Minibinder design against a secreted protein from Gammaproteobacteria

The binder covered a face of beta strands and neighboring loops on a secreted protein from Gammaproteobacteria, a surface that mixed hydrophobic side chains with polar and charged ones. The 70-residue minibinder met it with two helices and their adjoining loops.

Target sequence: MHRFALLAALSCPALATAADCTLPATLEQRRFTNLSDPLYAPDNPNAGRMVQVSFAGTRYTLDILGTDLRINGSYSYQRLARHIAEVQMVEDHPAGTARYTLLLACLGDHQGRFIYTQHDGPITPRQRQNSGRWTLQP

Starting binder sequence: MKFHENFSREELYIIAKKLADQIVSSGDSDNEEENFDLLYSFFEEFGLTESLSKEEILEIYIEYLKRRKR

In silico complex, binder last:
Amino acid sequence: MHRFALLAALSCPALATAADCTLPATLEQRRFTNLSDPLYAPDNPNAGRMVQVSFAGTRYTLDILGTDLRINGSYSYQRLARHIAEVQMVEDHPAGTARYTLLLACLGDHQGRFIYTQHDGPITPRQRQNSGRWTLQP
Amino acid sequence: MKFHENFSREELYIIAKKLADQIVSSGDSDNEEENFDLLYSFFEEFGLTESLSKEEILEIYIEYLKRRKR
């Protein structure tokens, strides 16, 4: 009887399923939630920011969570290998066009890490690169 | 973190080359050593230094710099 609680603890499958992954072939109709690592503050303005990015056709829509801001742009996506992809983004901004790249690395089919690099934009940060975590919404 | 190291050495080379290009092309620094330190710091942050040594990453970075000068 009292030993049955130990048996239930043996069925923790989440730890056993940190397995291989594959990045999607396309971003079409996918929605990402990206959290930029806060440790890059204050030199990188993305630090601690959470956004949701939706992709359709050649366009994306980016919502900055915690604000009413919605930003649009164009993108291209290239899967470089099974676990690695690159998204190039050209962001329509009232202050001017921003260009950046996300290098994606998967850790699971619906989550992973990214490195953001700003190439050009209306605001030049002290540090153009930051990292973070992405998740795919179901 | 070891659960997430399914990356092949070929894939790690791709990451290193892409990061080298992104960091150098960003133009924040002309200092090759500072740019390499940033590249390596991302490998450390992602826990990838067990799979590709600092010397190997440096070799990839140096090769990138040689090709960029062409």

All structures and binding effects were computed, and none was tested experimentally. A script chose the mutations and applied them to the current lead, the best design at that point.

Variant 1. F3Y with L38N was flagged as probably far looser than the starting design. Binder Y3 reached target L107 and R113, where F3 had made no stable contact, while N38 gave up a faint touch on target Q127 and Q129. Elsewhere, binder S26 lost its hydrogen bond to target Q129, and binder D28 its salt bridge to target R128. A polar residue at 38 may have unsettled the second helix.

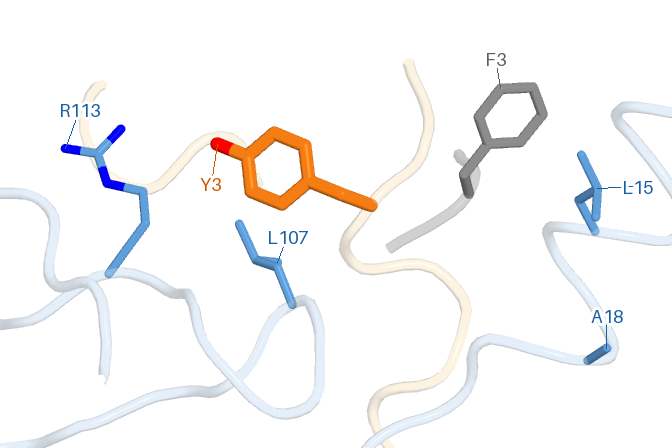
F3Y, with the old side chain in gray, the new one in orange, and target L15, A18, L107 and R113 in blue. These views use one predicted model apiece and draw its polar contacts as dashes; the discussion ignores those that don't recur across predictions.

Variant 2. With N6I and S26T, predicted binding held steady, and the lead was unchanged. Binder position 6 moved from target D20 to H83 and L107. T26 kept serine's hydrogen bond to target Q129, presumably through the retained hydroxyl, and added packing against T117 and H119.

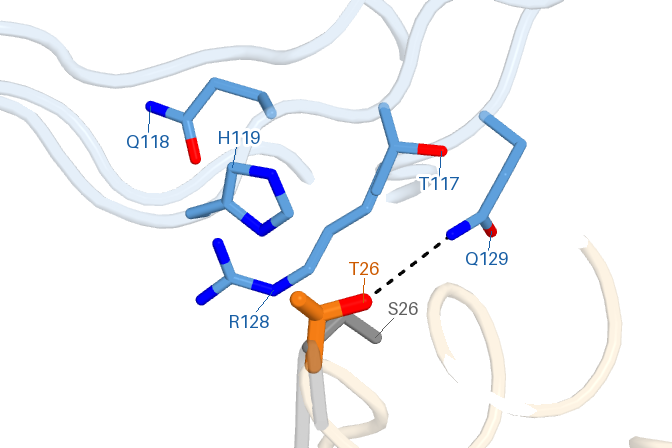
S26T beside target T117, H119, R128 and Q129.

Variant 3. Our model estimated that L19M, I23L and F42L diminished binding. Binder M19 lost target L103, and L42 lost target I115, while L23 still rested on target Q129. Binder E45 also stopped hydrogen bonding to target Y40 and S131. Leucine may have covered the strands less well than a broad aromatic ring.

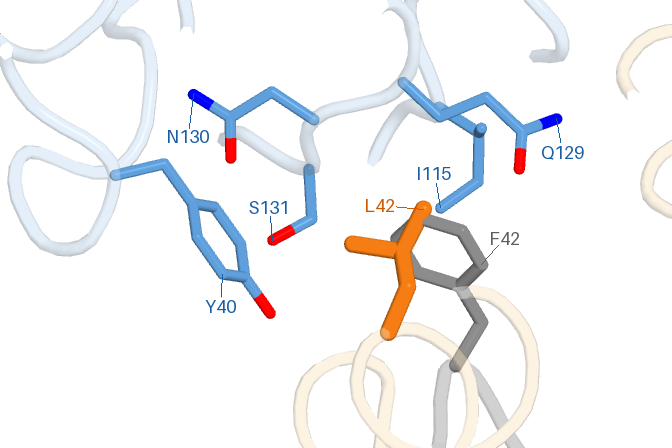
F42L among target Y40, I115, Q129, N130 and S131.

Variant 4. Following S26Q and L38F, the binder was expected to bind far less tightly. Binder S26 had lain against target R128 and hydrogen bonded to Q129, while binder L38 had only grazed the target. Both replacements added bulk, but the variant could not be placed reliably, leaving no new contacts to explain the drop.

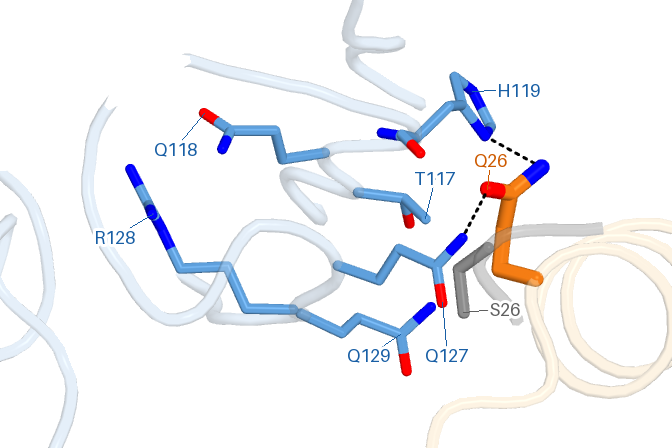
S26Q near target T117, H119, R128 and Q129.

Variant 5. N6V with F42Y was flagged as probably much looser than the current lead. Binder V6 left target D20 and only brushed A18, A19 and C106. Binder Y42 hydrogen bonded to target Q129 but gave up Y40, I115 and S131, suggesting that the added hydroxyl fitted poorly where phenylalanine had sat.

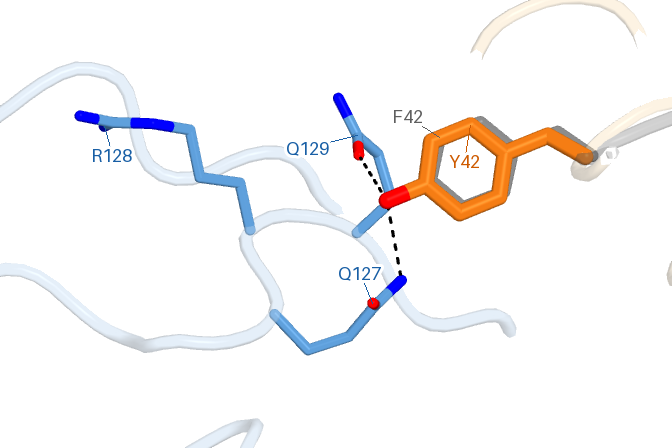
F42Y near target Q127, R128 and Q129, with the old binder overlaid on the new pose.

Variant 6. With F7V and F46R, predicted binding weakened, and the binder sat differently on the target. Its position 7 moved from target H83 and A105 to I115, Q129 and N130. Its position 46 left target R113, I115 and S131 for a salt bridge with E86. Repulsion between the new arginine and target R113 may have encouraged the shift.

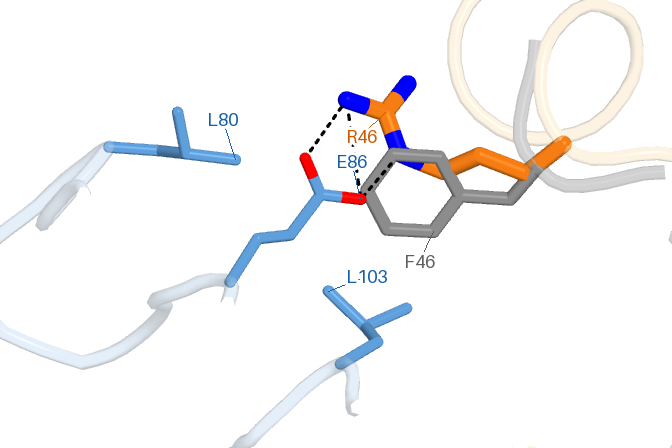
F46R near target L80, E86 and L103, with the old binder overlaid on the new pose.

Variant 7. Our model estimated that F3L, I15F and L39V boosted binding, and all three were carried forward. In the first helix, I15 had touched only target I84, whereas F15 spanned I84, L103 and I115. Binder L3 picked up target L107, and V39 stayed out of the interface. Fuller hydrophobic coverage plausibly helped, though no mutation was tested alone.

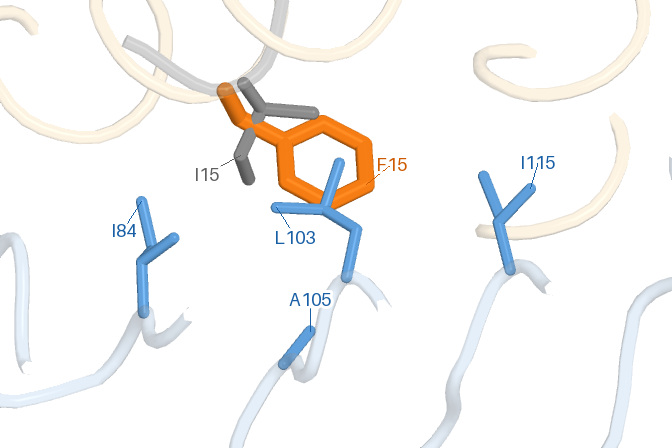
I15F against target I84, L103, A105 and I115.

Variant 8. Following F7I and E45P, the binder was expected to bind less tightly than the new lead. Binder I7 kept target H83 but lost I84 and A105. P45 gave up glutamate's salt bridge to target R113 and hydrogen bond to S131. Proline lacks a backbone hydrogen bond donor and may also have distorted the second helix.

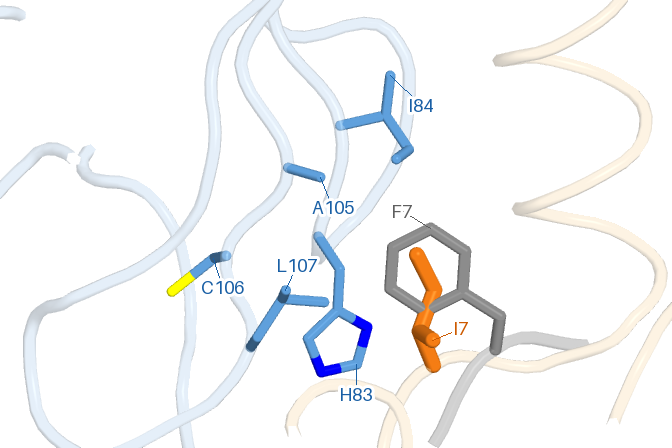
F7I beside target H83, I84 and A105.

Variant 9. K18R, F42T and F46W were flagged as probably loosening the complex. Binder R18 preserved the salt bridge to target E86, and W46 extended to target A105 and F114. The small T42 no longer lay against target Q129 and S131, and binder F15 lost target I115. These losses may have outweighed tryptophan's extra reach.

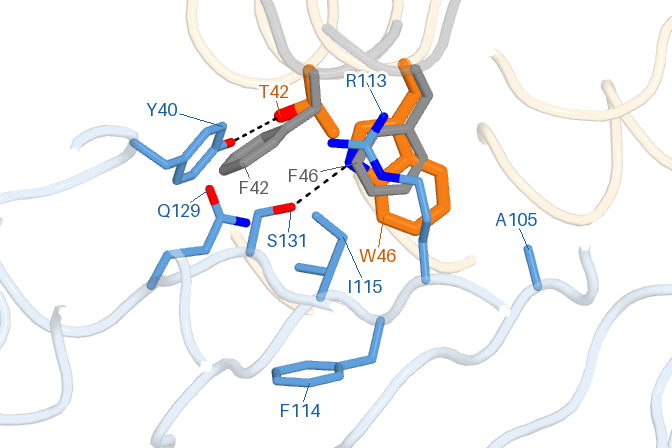
F46W and F42T among target Y40, A105, R113, F114, I115, Q129 and S131.

Variant 10. With M1I and E11K, predicted binding weakened sharply, and no reliable complex emerged. Binder M1 had merely skimmed target L107, but E11 had hydrogen bonded to the backbone of target R82 and H83 and to the H83 side chain. Lysine's side chain cannot accept hydrogen bonds, making the charge reversal the likelier cause.

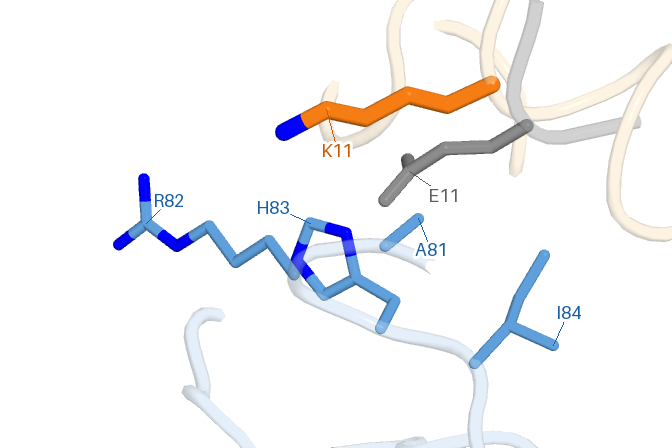
E11K near target A81, R82, H83 and I84, with the variant overlaid on the earlier pose.

Variant 11. Our model estimated that F7Y and L19S greatly diminished binding. Binder Y7 exchanged packing on target A105 for a hydrogen bond to the C106 backbone. S19 scarcely reached target I115, where leucine had rested, and binder I14 and I23 also lost contacts. A small polar residue may have left the first helix poorly supported.

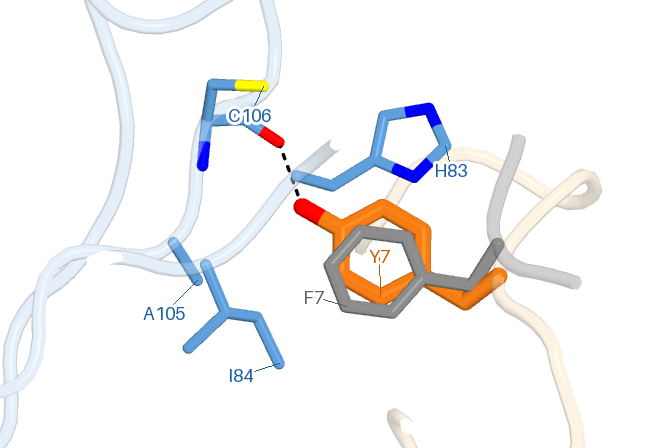
F7Y beside target H83, I84, A105 and C106.

Variant 12. Following I14L and Q22N, the binder was expected to bind more tightly, and it became the current lead. Binder N22 kept the hydrogen bond to target E86 and the packing on T101 and T117, and added H119. Binder L14 held target L80 but released I84. Farther away, binder L3 gained target R113 and binder F42 gained target N130, suggesting a better overall seating.

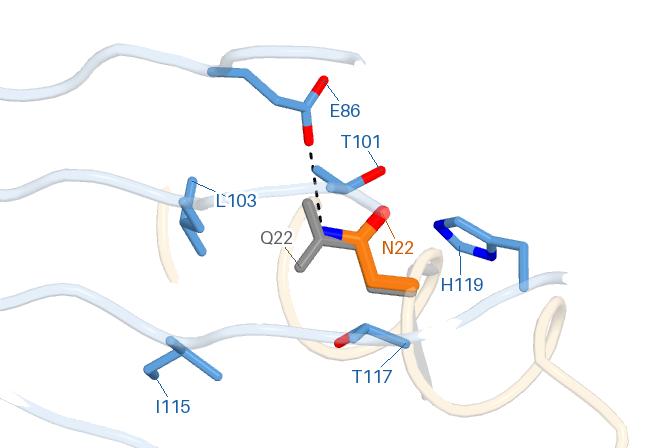
Q22N among target E86, T101, T117 and H119.

Variant 13. M1K, S26L and D28Q were flagged as probably giving a looser binder. Binder K1 lost methionine's contacts with target A19 and L107. Q28 traded the salt bridge with target R128 for a hydrogen bond to Q129. L26 reached target T117 and H119 but made none of serine's hydrogen bonds. Its bulk may have displaced nearby binder N22, which lost target E86 and T101.

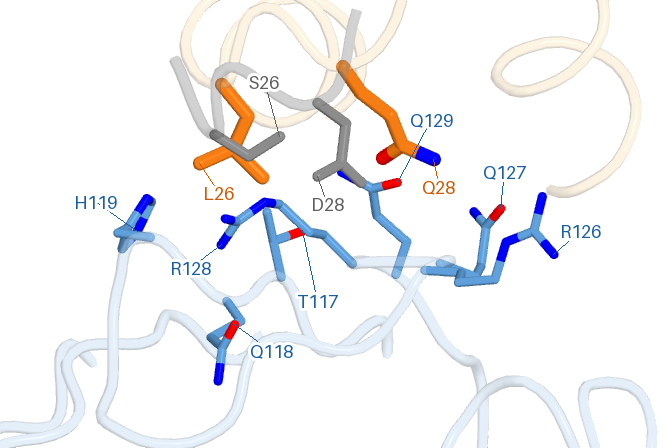
S26L and D28Q near target T117, H119, R128 and Q129.

Variant 14. With F7W and F15D, predicted binding fell steeply, and the binder's position became uncertain. Binder F7 had rested on target H83, I84 and A105, and F15 on target I84, L103 and I115. Burying aspartate's charge on that hydrophobic patch was probably costly, although the bulkier tryptophan could have contributed.

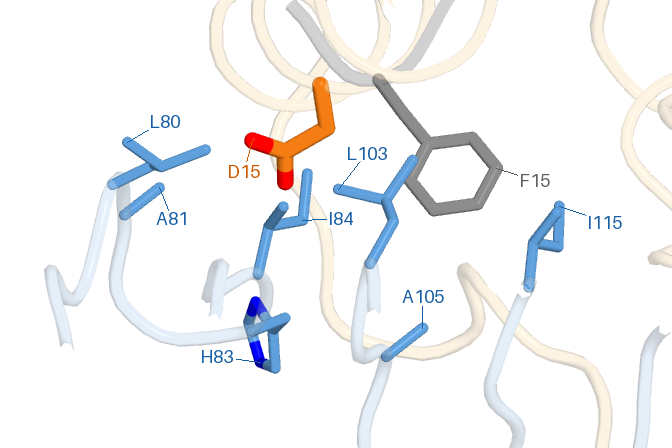
F15D near target I84, L103 and I115, with the variant overlaid on the earlier pose.

Variant 15. Our model estimated that F7Y and F46L reduced binding. Binder Y7 again hydrogen bonded to the target's C106 backbone, this time losing I84. Binder L46 retained target R113 and I115 but fell short of S131. The new hydrogen bond apparently did not compensate for the lost packing.

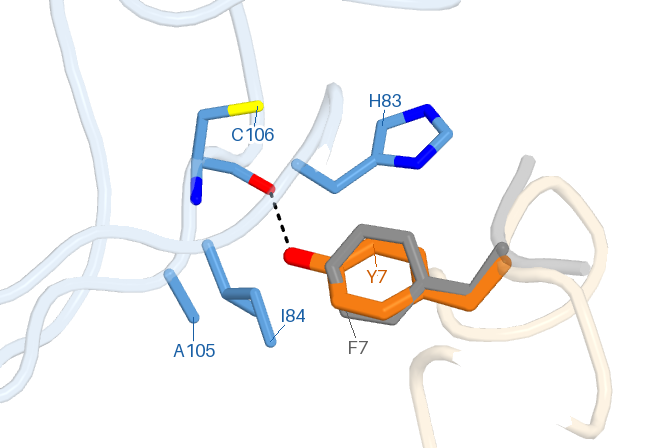
F7Y near target H83, I84, A105 and C106.

Variant 16. Following N6V and D28Q, tighter binding was expected, and both mutations were kept. Binder V6 retained target H83 while leaving A19 and D20. Q28 gave up the salt bridge with target R128 but hydrogen bonded to the backbones of both R126 and R128, perhaps thanks to its longer reach. Both mutations had appeared in rejected variants, so their partners or the surrounding sequence evidently mattered.

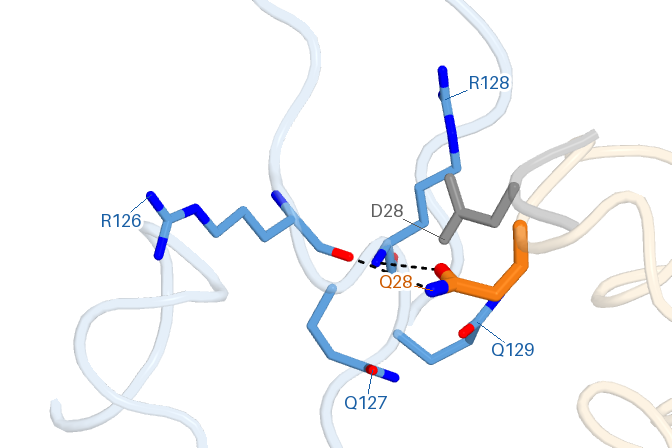
D28Q beside target R126, Q127, R128 and Q129.

Variant 17. K18R with E45N was flagged as probably indistinguishable from the current lead and was not adopted. Binder R18 maintained the salt bridge to target E86 and the packing on L80 and L103. N45 lost the salt bridge to target R113 and the hydrogen bond to S131. It also removed a negative charge near target D37, which may have offset those losses.

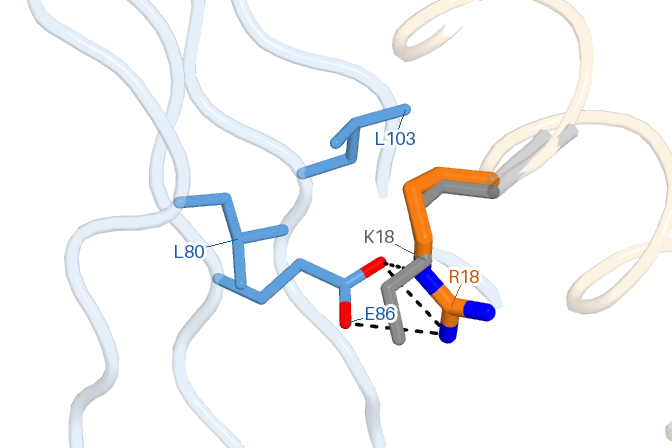
K18R beside target L80, E86 and L103.

The best design was variant 16, which carried F3L, N6V, I14L, I15F, Q22N, D28Q and L39V. It was predicted to bind far better than the starting design, with a confidently modeled interface.

Final binder sequence: MKLHEVFSREELYLFAKKLADNIVSSGQSDNEEENFDLVYSFFEEFGLTESLSKEEILEIYIEYLKRRKR

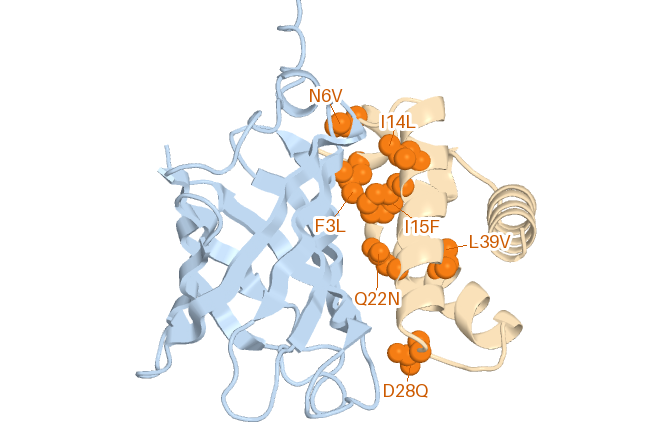
The final complex, with the target in pale blue, the binder in pale orange and the mutated side chains as orange spheres.

Overall, the predictions favored hydrophobic coverage of the target's strands: binder F15 across target I84, L103 and I115, flanked by leucines at binder positions 3, 14 and 19. They also favored phenylalanine at 7, over target H83, I84 and A105, and at 42 and 46, around target I115 and S131. Every variant that replaced one of those three rings fared worse, though always with more than one mutation.

Around this patch, the predictions favored binder E11 against the target's R82–H83 loop, a positive residue at 18 and an amide at 22 facing target E86, a small hydroxyl side chain at 26 beside target Q129, and glutamine at 28 along the target's R126–R128 backbone. The salt bridges from binder positions 28 and 45 appeared dispensable. The choices to avoid, all inferred from combined mutations, were a positive charge at 11 or 46, aspartate at 15, serine at 19, a long side chain at 26 and proline at 45.